CutA is a bacterial divalent-cation tolerance protein, here from Gammaproteobacteria. Its binding site combines two helical stretches, a few strand residues and a loop bearing aromatic and acidic side chains.

Target sequence: MYQIVLCTCPSNEVANEIAEALVKQSIAACVNIISNVSSVYLWQGNIEKNVEVQLIIKSKAAIFKQLADTITQLHPYDVPEIIALDISKGNQDYLTWLDESIHTHD

Starting minibinder, 88 residues: SPARRPKASLELPFTVNGKPARLAVVLKNKGTFFFILGLGEQSFVVPGKSLEEALENFERRLRRETPDAEEVMRVVEENMKRIEALKQ

All structures and binding outcomes here are computed, not measured in the laboratory. Each design is made from, and compared with, the best one so far, called the parent. Substitutions come in threes, so their individual effects can only be inferred.

## Design 1

The variant with R to Y at position 4, S to Y at 43 and R to K at 61 is predicted to engage CutA less strongly than the parent, which is retained. In the binder's N-terminal loop, R4 forms salt bridges with target E52 and E81, whereas the neutral tyrosine lies against target V79. Binder Y43, on the fourth strand, trades a hydrogen bond to target N16 for packing. The lysine preserves the salt bridge to target E17, so the lost polar contacts are likelier causes.

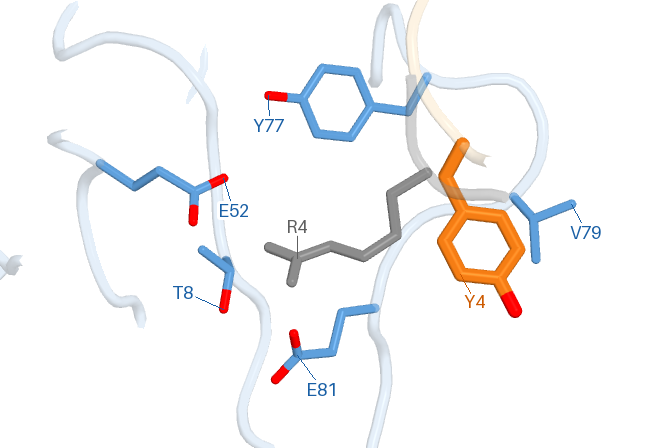
R to Y at position 4 near target E52, Y77, V79 and E81, with the old side chain gray, the new one orange and target residues blue. These views use one predicted model apiece and draw its polar contacts as dashes; the discussion ignores those that don't recur across predictions.

## Design 2

For the binder carrying S to G at position 1, P to F at 13 and K to N at 30, predicted association is favored over the parent. Position 1 still only grazes target Y41, position 13 makes no lasting contact, and position 30 loses a marginal one with target D78. The contacts do not explain the gain. This design becomes the parent, with its R4 lying against target Y41, E52 and Y77.

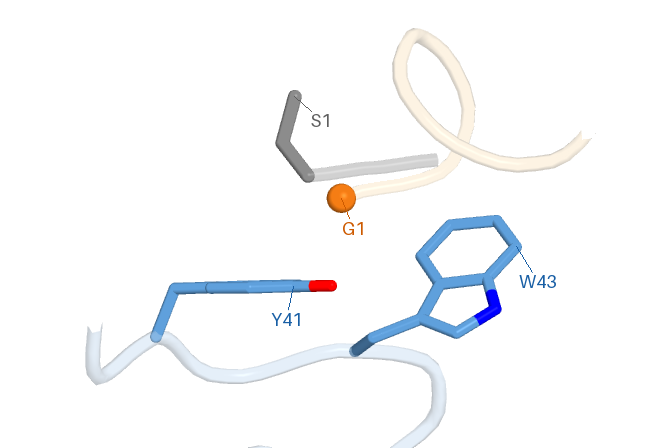
S to G at position 1 near target Y41 and W43.

## Design 3

The binder is changed by G to I at position 1, N to R at 29 and I to W at 36. Predicted binding is severely impaired, and no reliable pose emerges. In the parent, N29 hydrogen bonds to target D78 from a loop, while I36 on the third strand nestles against target E13, V14 and P76. Tryptophan may be too large for that space.

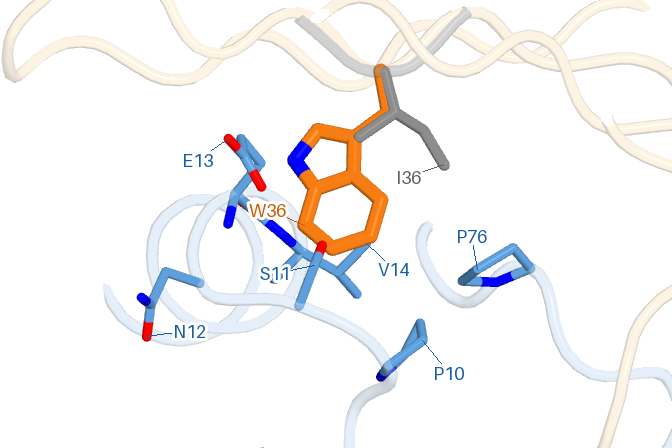
I to W at position 36, laid onto the parent's pose, near target E13, V14 and P76.

## Design 4

With S to Y at position 43, R to K at 61 and R to E at 64, modelled engagement is far worse than the parent's. The tyrosine again replaces the hydrogen bond to target N16 with packing. On the binder's first helix, K61 now scarcely reaches target E17, and position 64 remains out of contact. Extra packing apparently cannot compensate for two lost polar interactions.

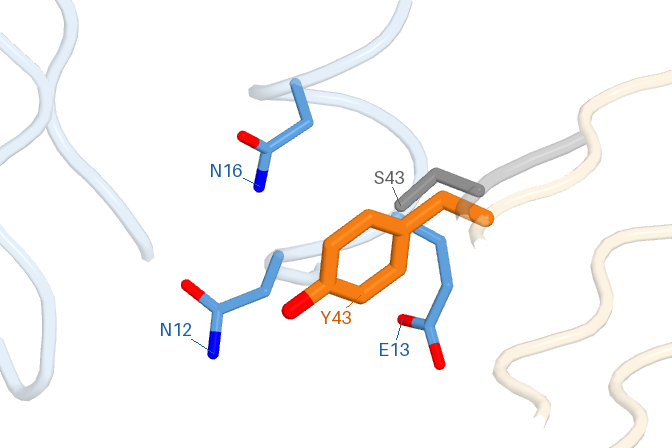
S to Y at position 43 near target N12, E13 and N16.

## Design 5

The variant with P to W at position 2, R to L at 4 and V to L at 26 is expected to bind much less strongly than the parent. Leucine at 4 rests on target W43 but cannot pair with target E52. The tryptophan gives up proline's packing on target W43, and binder L26, on the second strand, loses a light contact with target P76. Larger hydrophobic residues here do not yield a closer fit.

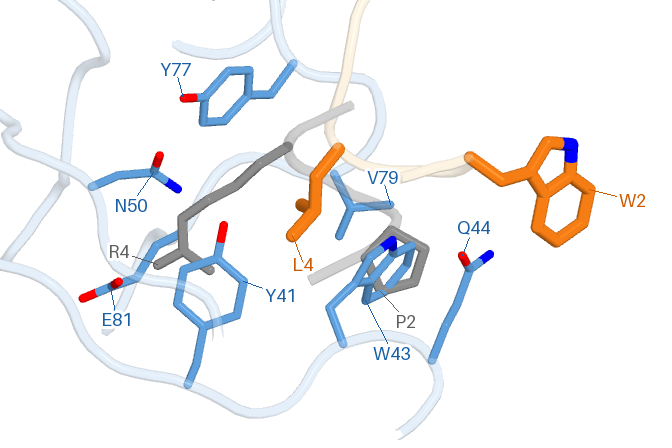
R to L at position 4 and P to W at 2 near target Y41, W43 and Y77.

## Design 6

For the binder carrying K to Y at position 28, N to T at 29 and V to I at 45, predicted association is strongly disfavored, and its placement is uncertain. The parent's K28, on the second strand, donates a hydrogen bond to the backbone of target Y77, which a rigid tyrosine may struggle to reproduce. Threonine could disturb the neighboring bonds to target D78, and isoleucine could crowd target V14 and E17.

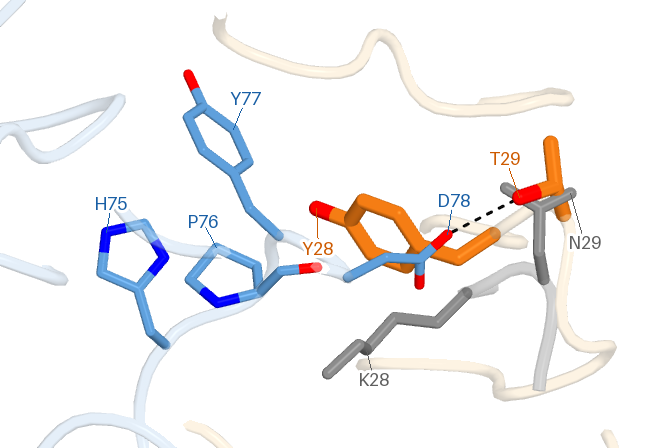
K to Y at position 28 and N to T at 29 near target H75, P76, Y77 and D78.

## Design 7

The substitutions are G to P at position 1, R to Y at 4 and N to R at 29. Computed binding is impaired. The proline packs against target Y41 and binder R29 gains a salt bridge with target D78, but position 4 loses its own with target E52. Since R29 is accommodated here, the missing pose in design 3 more plausibly reflects its other substitutions.

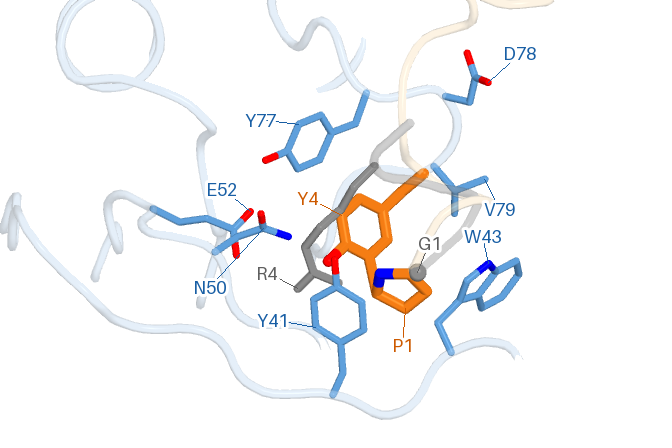
R to Y at position 4 and G to P at 1 near target Y41, E52, Y77 and V79.

## Design 8

With R to E at position 4, K to R at 28 and S to M at 43, CutA is predicted to be engaged far worse than by the parent. Binder R28 makes a salt bridge with target D78 and hydrogen bonds to the backbone of target T72 and H75. These gains may be outweighed by the charge reversal at 4, which breaks the pairing with target E52, and by methionine's inability to replace the hydrogen bond to target N16.

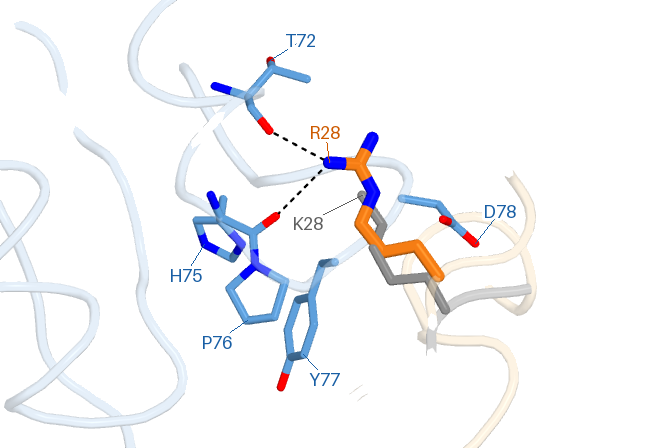
K to R at position 28 near target T72, H75, P76, Y77 and D78.

## Design 9

The variant with P to L at position 2, R to Y at 4 and R to Y at 5 binds less strongly than the parent in the model. Leucine preserves packing on target W43, and binder Y5 lies against target Y41 and W43, hydrogen bonding to the former. However, the arginines' salt bridges to target E52 and E48 both disappear, suggesting that aromatic contact is an incomplete substitute for charge.

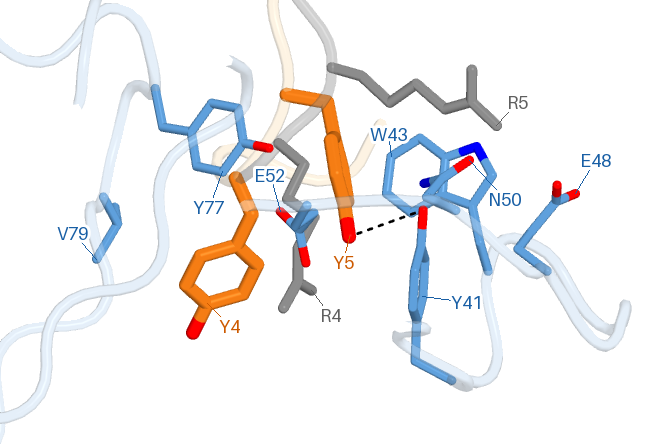
R to Y at positions 4 and 5 near target Y41, W43, E48 and E52.

## Design 10

For the binder carrying R to D at position 4, K to N at 28 and L to F at 37, modelled association is heavily disfavored. The aspartate makes no sustained contact, and the short asparagine touches target D78 without bonding to the loop's backbone. Position 37 remains peripheral, while binder S43 loses its bond to target N16. Both reach and positive charge probably matter at 4 and 28.

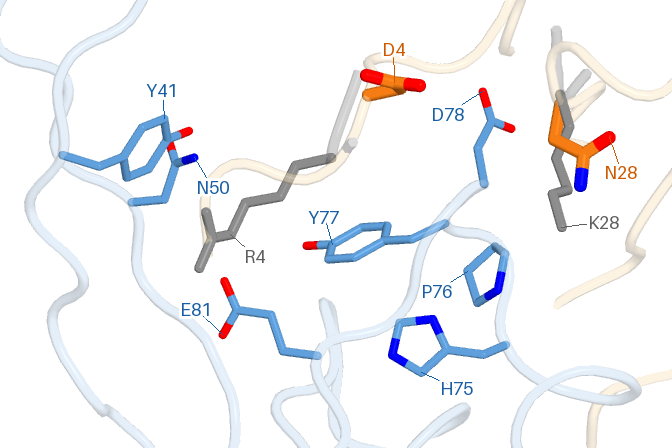
R to D at position 4 and K to N at 28 near target Y41, P76, Y77 and D78.

## Design 11

The binder receives P to K at position 2, R to H at 4 and F to N at 34. A large impairment of binding is predicted. The lysine still meets target W43, but histidine forms no salt bridge with target E52. On the third strand, F34 covers target L74, H75 and P76, whereas asparagine offers only a hydrogen bond to the backbone of target Q73, probably a poor exchange for nonpolar cover.

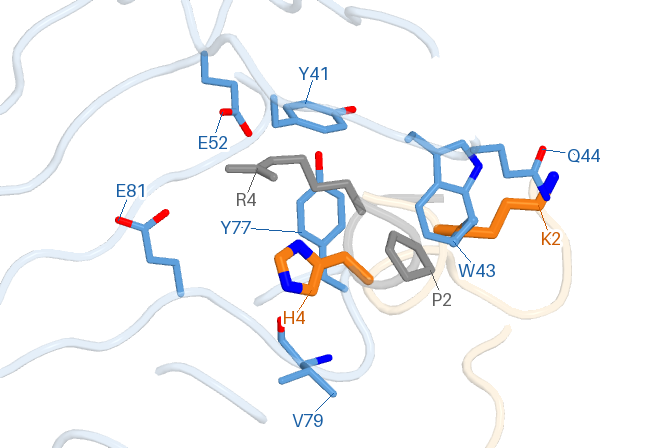
R to H at position 4 and P to K at 2 near target W43, E52, Y77 and V79.

## Design 12

With G to N at position 1, A to S at 3 and V to E at 45, predicted engagement is far worse than the parent's, and the pose is unresolved. The parent's A3 bonds to the target loop through its backbone, which serine could also do. V45, on the binder's fourth strand, lies against target V14 and E17, so glutamate would bring negative charge beside both a nonpolar residue and another acid. This seems the likeliest liability.

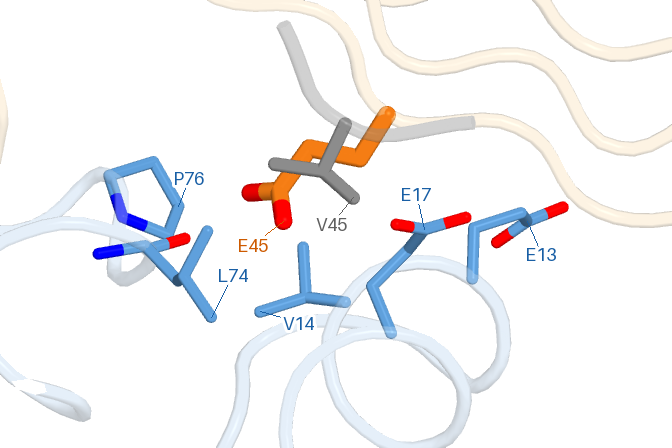
V to E at position 45 near target E13, V14, E17 and L74.

## Design 13

The variant with P to N at position 2, R to Q at 4 and R to Y at 5 is computed to bind less strongly than the parent. The asparagine meets target Y77, the glutamine packs on target W43, D78 and V79, and the tyrosine hydrogen bonds to target Y41 and E48. As in design 9, this well-connected but neutral segment lacks both salt bridges.

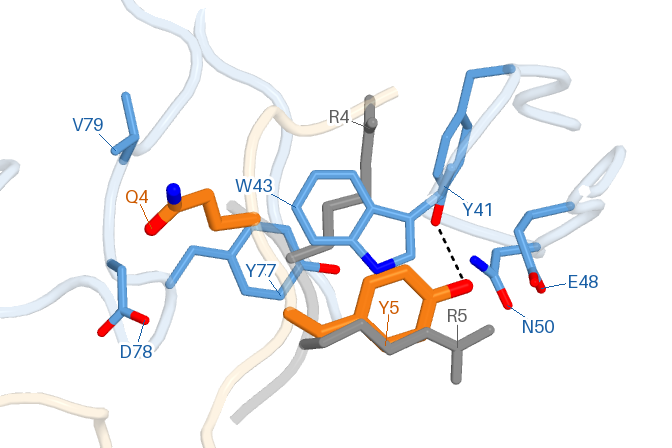
R to Q at position 4 and R to Y at 5 near target Y41, W43, E48 and V79.

## Design 14

For the binder carrying P to K at position 2, R to E at 22 and F to K at 34, predicted association is greatly disfavored, with no dependable pose. The parent's R22, on the second strand, pairs with target E13, which glutamate should repel. Lysine at 34 would also place a charge over the largely nonpolar patch around target L74 and P76.

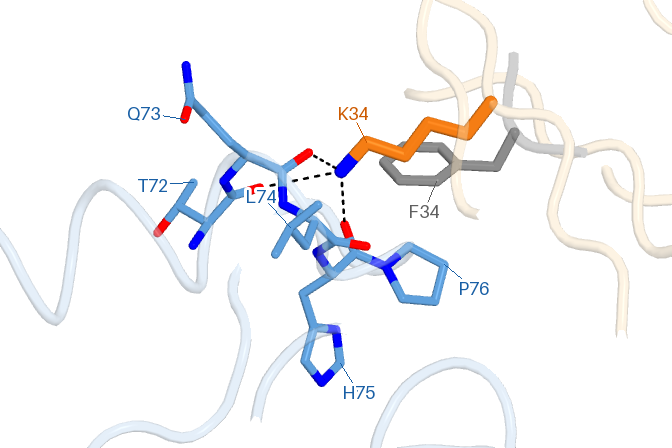
F to K at position 34 near target L74, H75 and P76.

## Design 15

The binder is altered by R to Y at position 4, R to K at 22 and P to R at 47. Expected binding is greatly impaired. The lysine keeps the salt bridge to target E13, and binder R47, on the fourth strand, adds a hydrogen bond to the backbone of target Q73. Position 4 again loses target E52, although the contacts do not explain why this decline exceeds those of earlier Y4 designs.

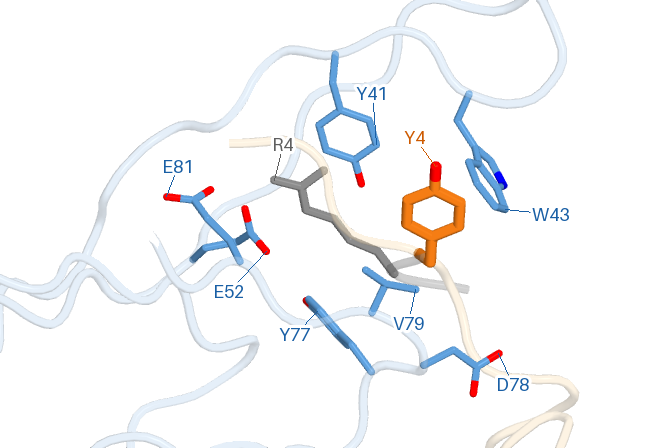
R to Y at position 4 near target Y41, E52, Y77 and V79.

## Design 16

With N to S at position 29, F to I at 34 and E to K at 70, the target is predicted to be engaged better than by the parent. Serine preserves both hydrogen bonds to target D78, isoleucine only brushes target Q73 through P76, and position 70, on the second helix, stays out of contact. Meanwhile, binder P6 regains packing on target Y77, K28 bonds to the backbone of target T72, and the V45 backbone bonds to target E17. Smaller side chains may let these neighbors settle closer. All three substitutions pass into the new parent.

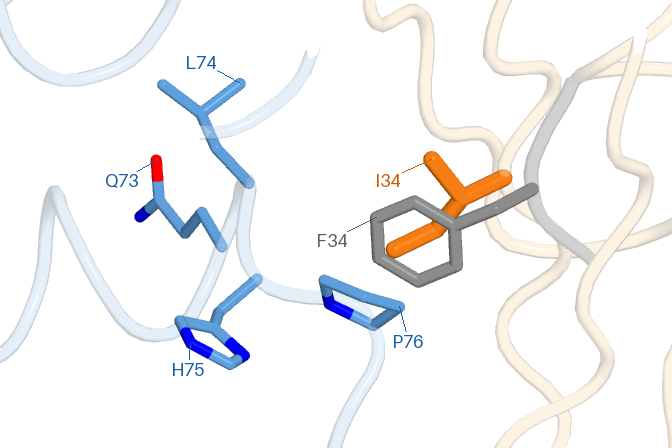
F to I at position 34 near target Q73, L74, H75 and P76.

## Design 17

The variant with P to R at position 2, A to G at 3 and K to L at 7 is predicted to bind about as strongly as the parent, which is kept. Positions 2 and 7 only skim target W43 and D78, respectively, before and after. Glycine loses a backbone hydrogen bond to target V79 without evident cost, suggesting tolerance at these positions.

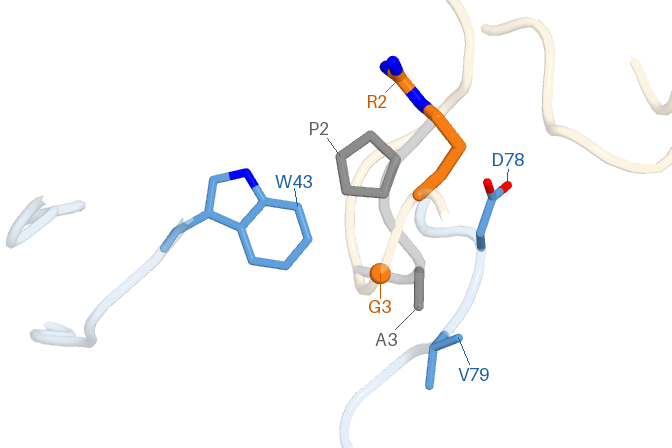
A to G at position 3 and P to R at 2 near target W43, D78 and V79.

## Design 18

For the binder carrying S to R at position 43, F to Y at 44 and R to Y at 61, computed association is strongly disfavored. Binder R43 reaches target E20 for a salt bridge but forfeits the hydrogen bond to target N16. Neither tyrosine holds a contact, and binder V45 loses its packing on target V14. With the salt bridge to target E17 also gone, the binder seems poorly seated on this helix.

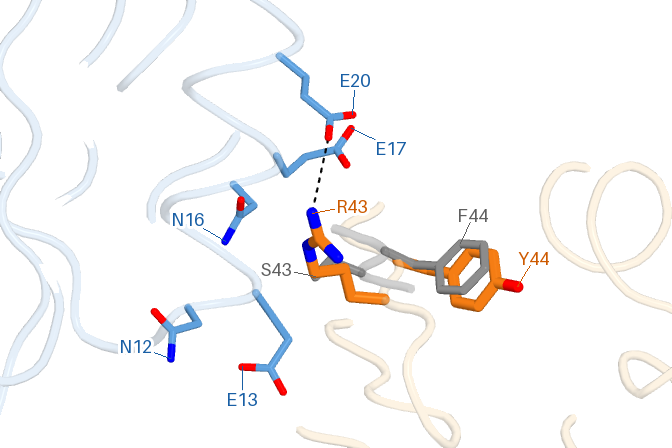
S to R at position 43 and F to Y at 44 near target N16, E17 and E20.

## Design 19

The binder is changed by P to I at position 2, R to Y at 22 and S to K at 43. Predicted binding suffers a large impairment. Position 2 remains marginal, while tyrosine abandons the salt bridge to target E13. The lysine lies along target N12, E13 and N16 without serine's hydrogen bond, like every larger residue tried there.

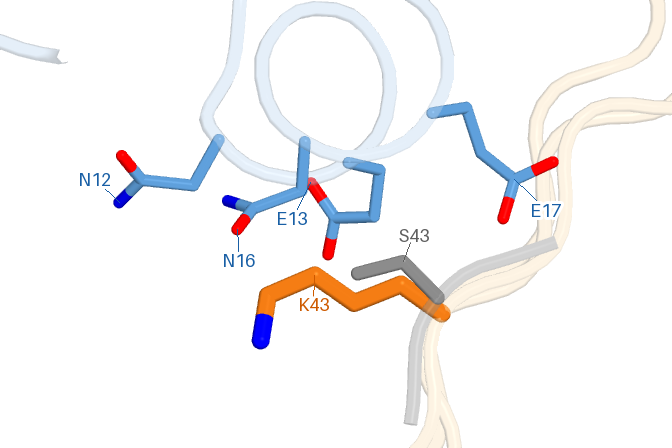
S to K at position 43 near target N12, E13 and N16.

## What the target wants from a binder

The best design overall is design 16, which also carries the substitutions of design 2. It has a confidently modelled interface and is predicted to bind far better than the starting binder.

Its sequence: GPARRPKASLELFFTVNGKPARLAVVLKSNGTFIFILGLGEQSFVVPGKSLEEALENFERRLRRETPDAKEVMRVVEENMKRIEALKQ

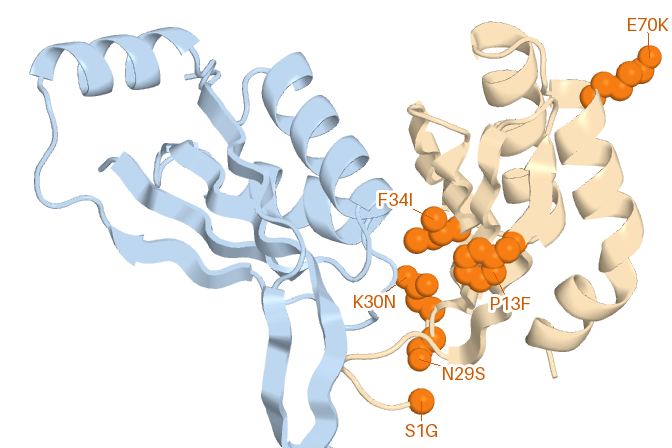
The whole complex of design 16, with the target pale blue, the binder pale orange and side chains that differ from the start as orange spheres.

The predictions favor long, positively charged side chains facing the target's acids: binder R4 with target E52, R22 with E13, and R61 with E17. Every design replacing one of these arginines fares worse, although none tests that change alone. At the target loop, they favor lysine at binder position 28 to reach backbone carbonyls, and a small hydrogen-bonding residue at 29 for target D78. Binder position 43 appears to need a small side chain such as serine to bond with target N16.

Between these polar anchors, the predictions favor modest hydrophobic residues at binder positions 26, 34, 36 and 45, over target V14, L74 and P76. They disfavor designs with extra bulk at 36 or 43, polar or charged residues at 34 or 45, or acids at 4 or 22. Above all, they argue against surrendering an existing salt bridge or hydrogen bond at these anchors merely to add packing.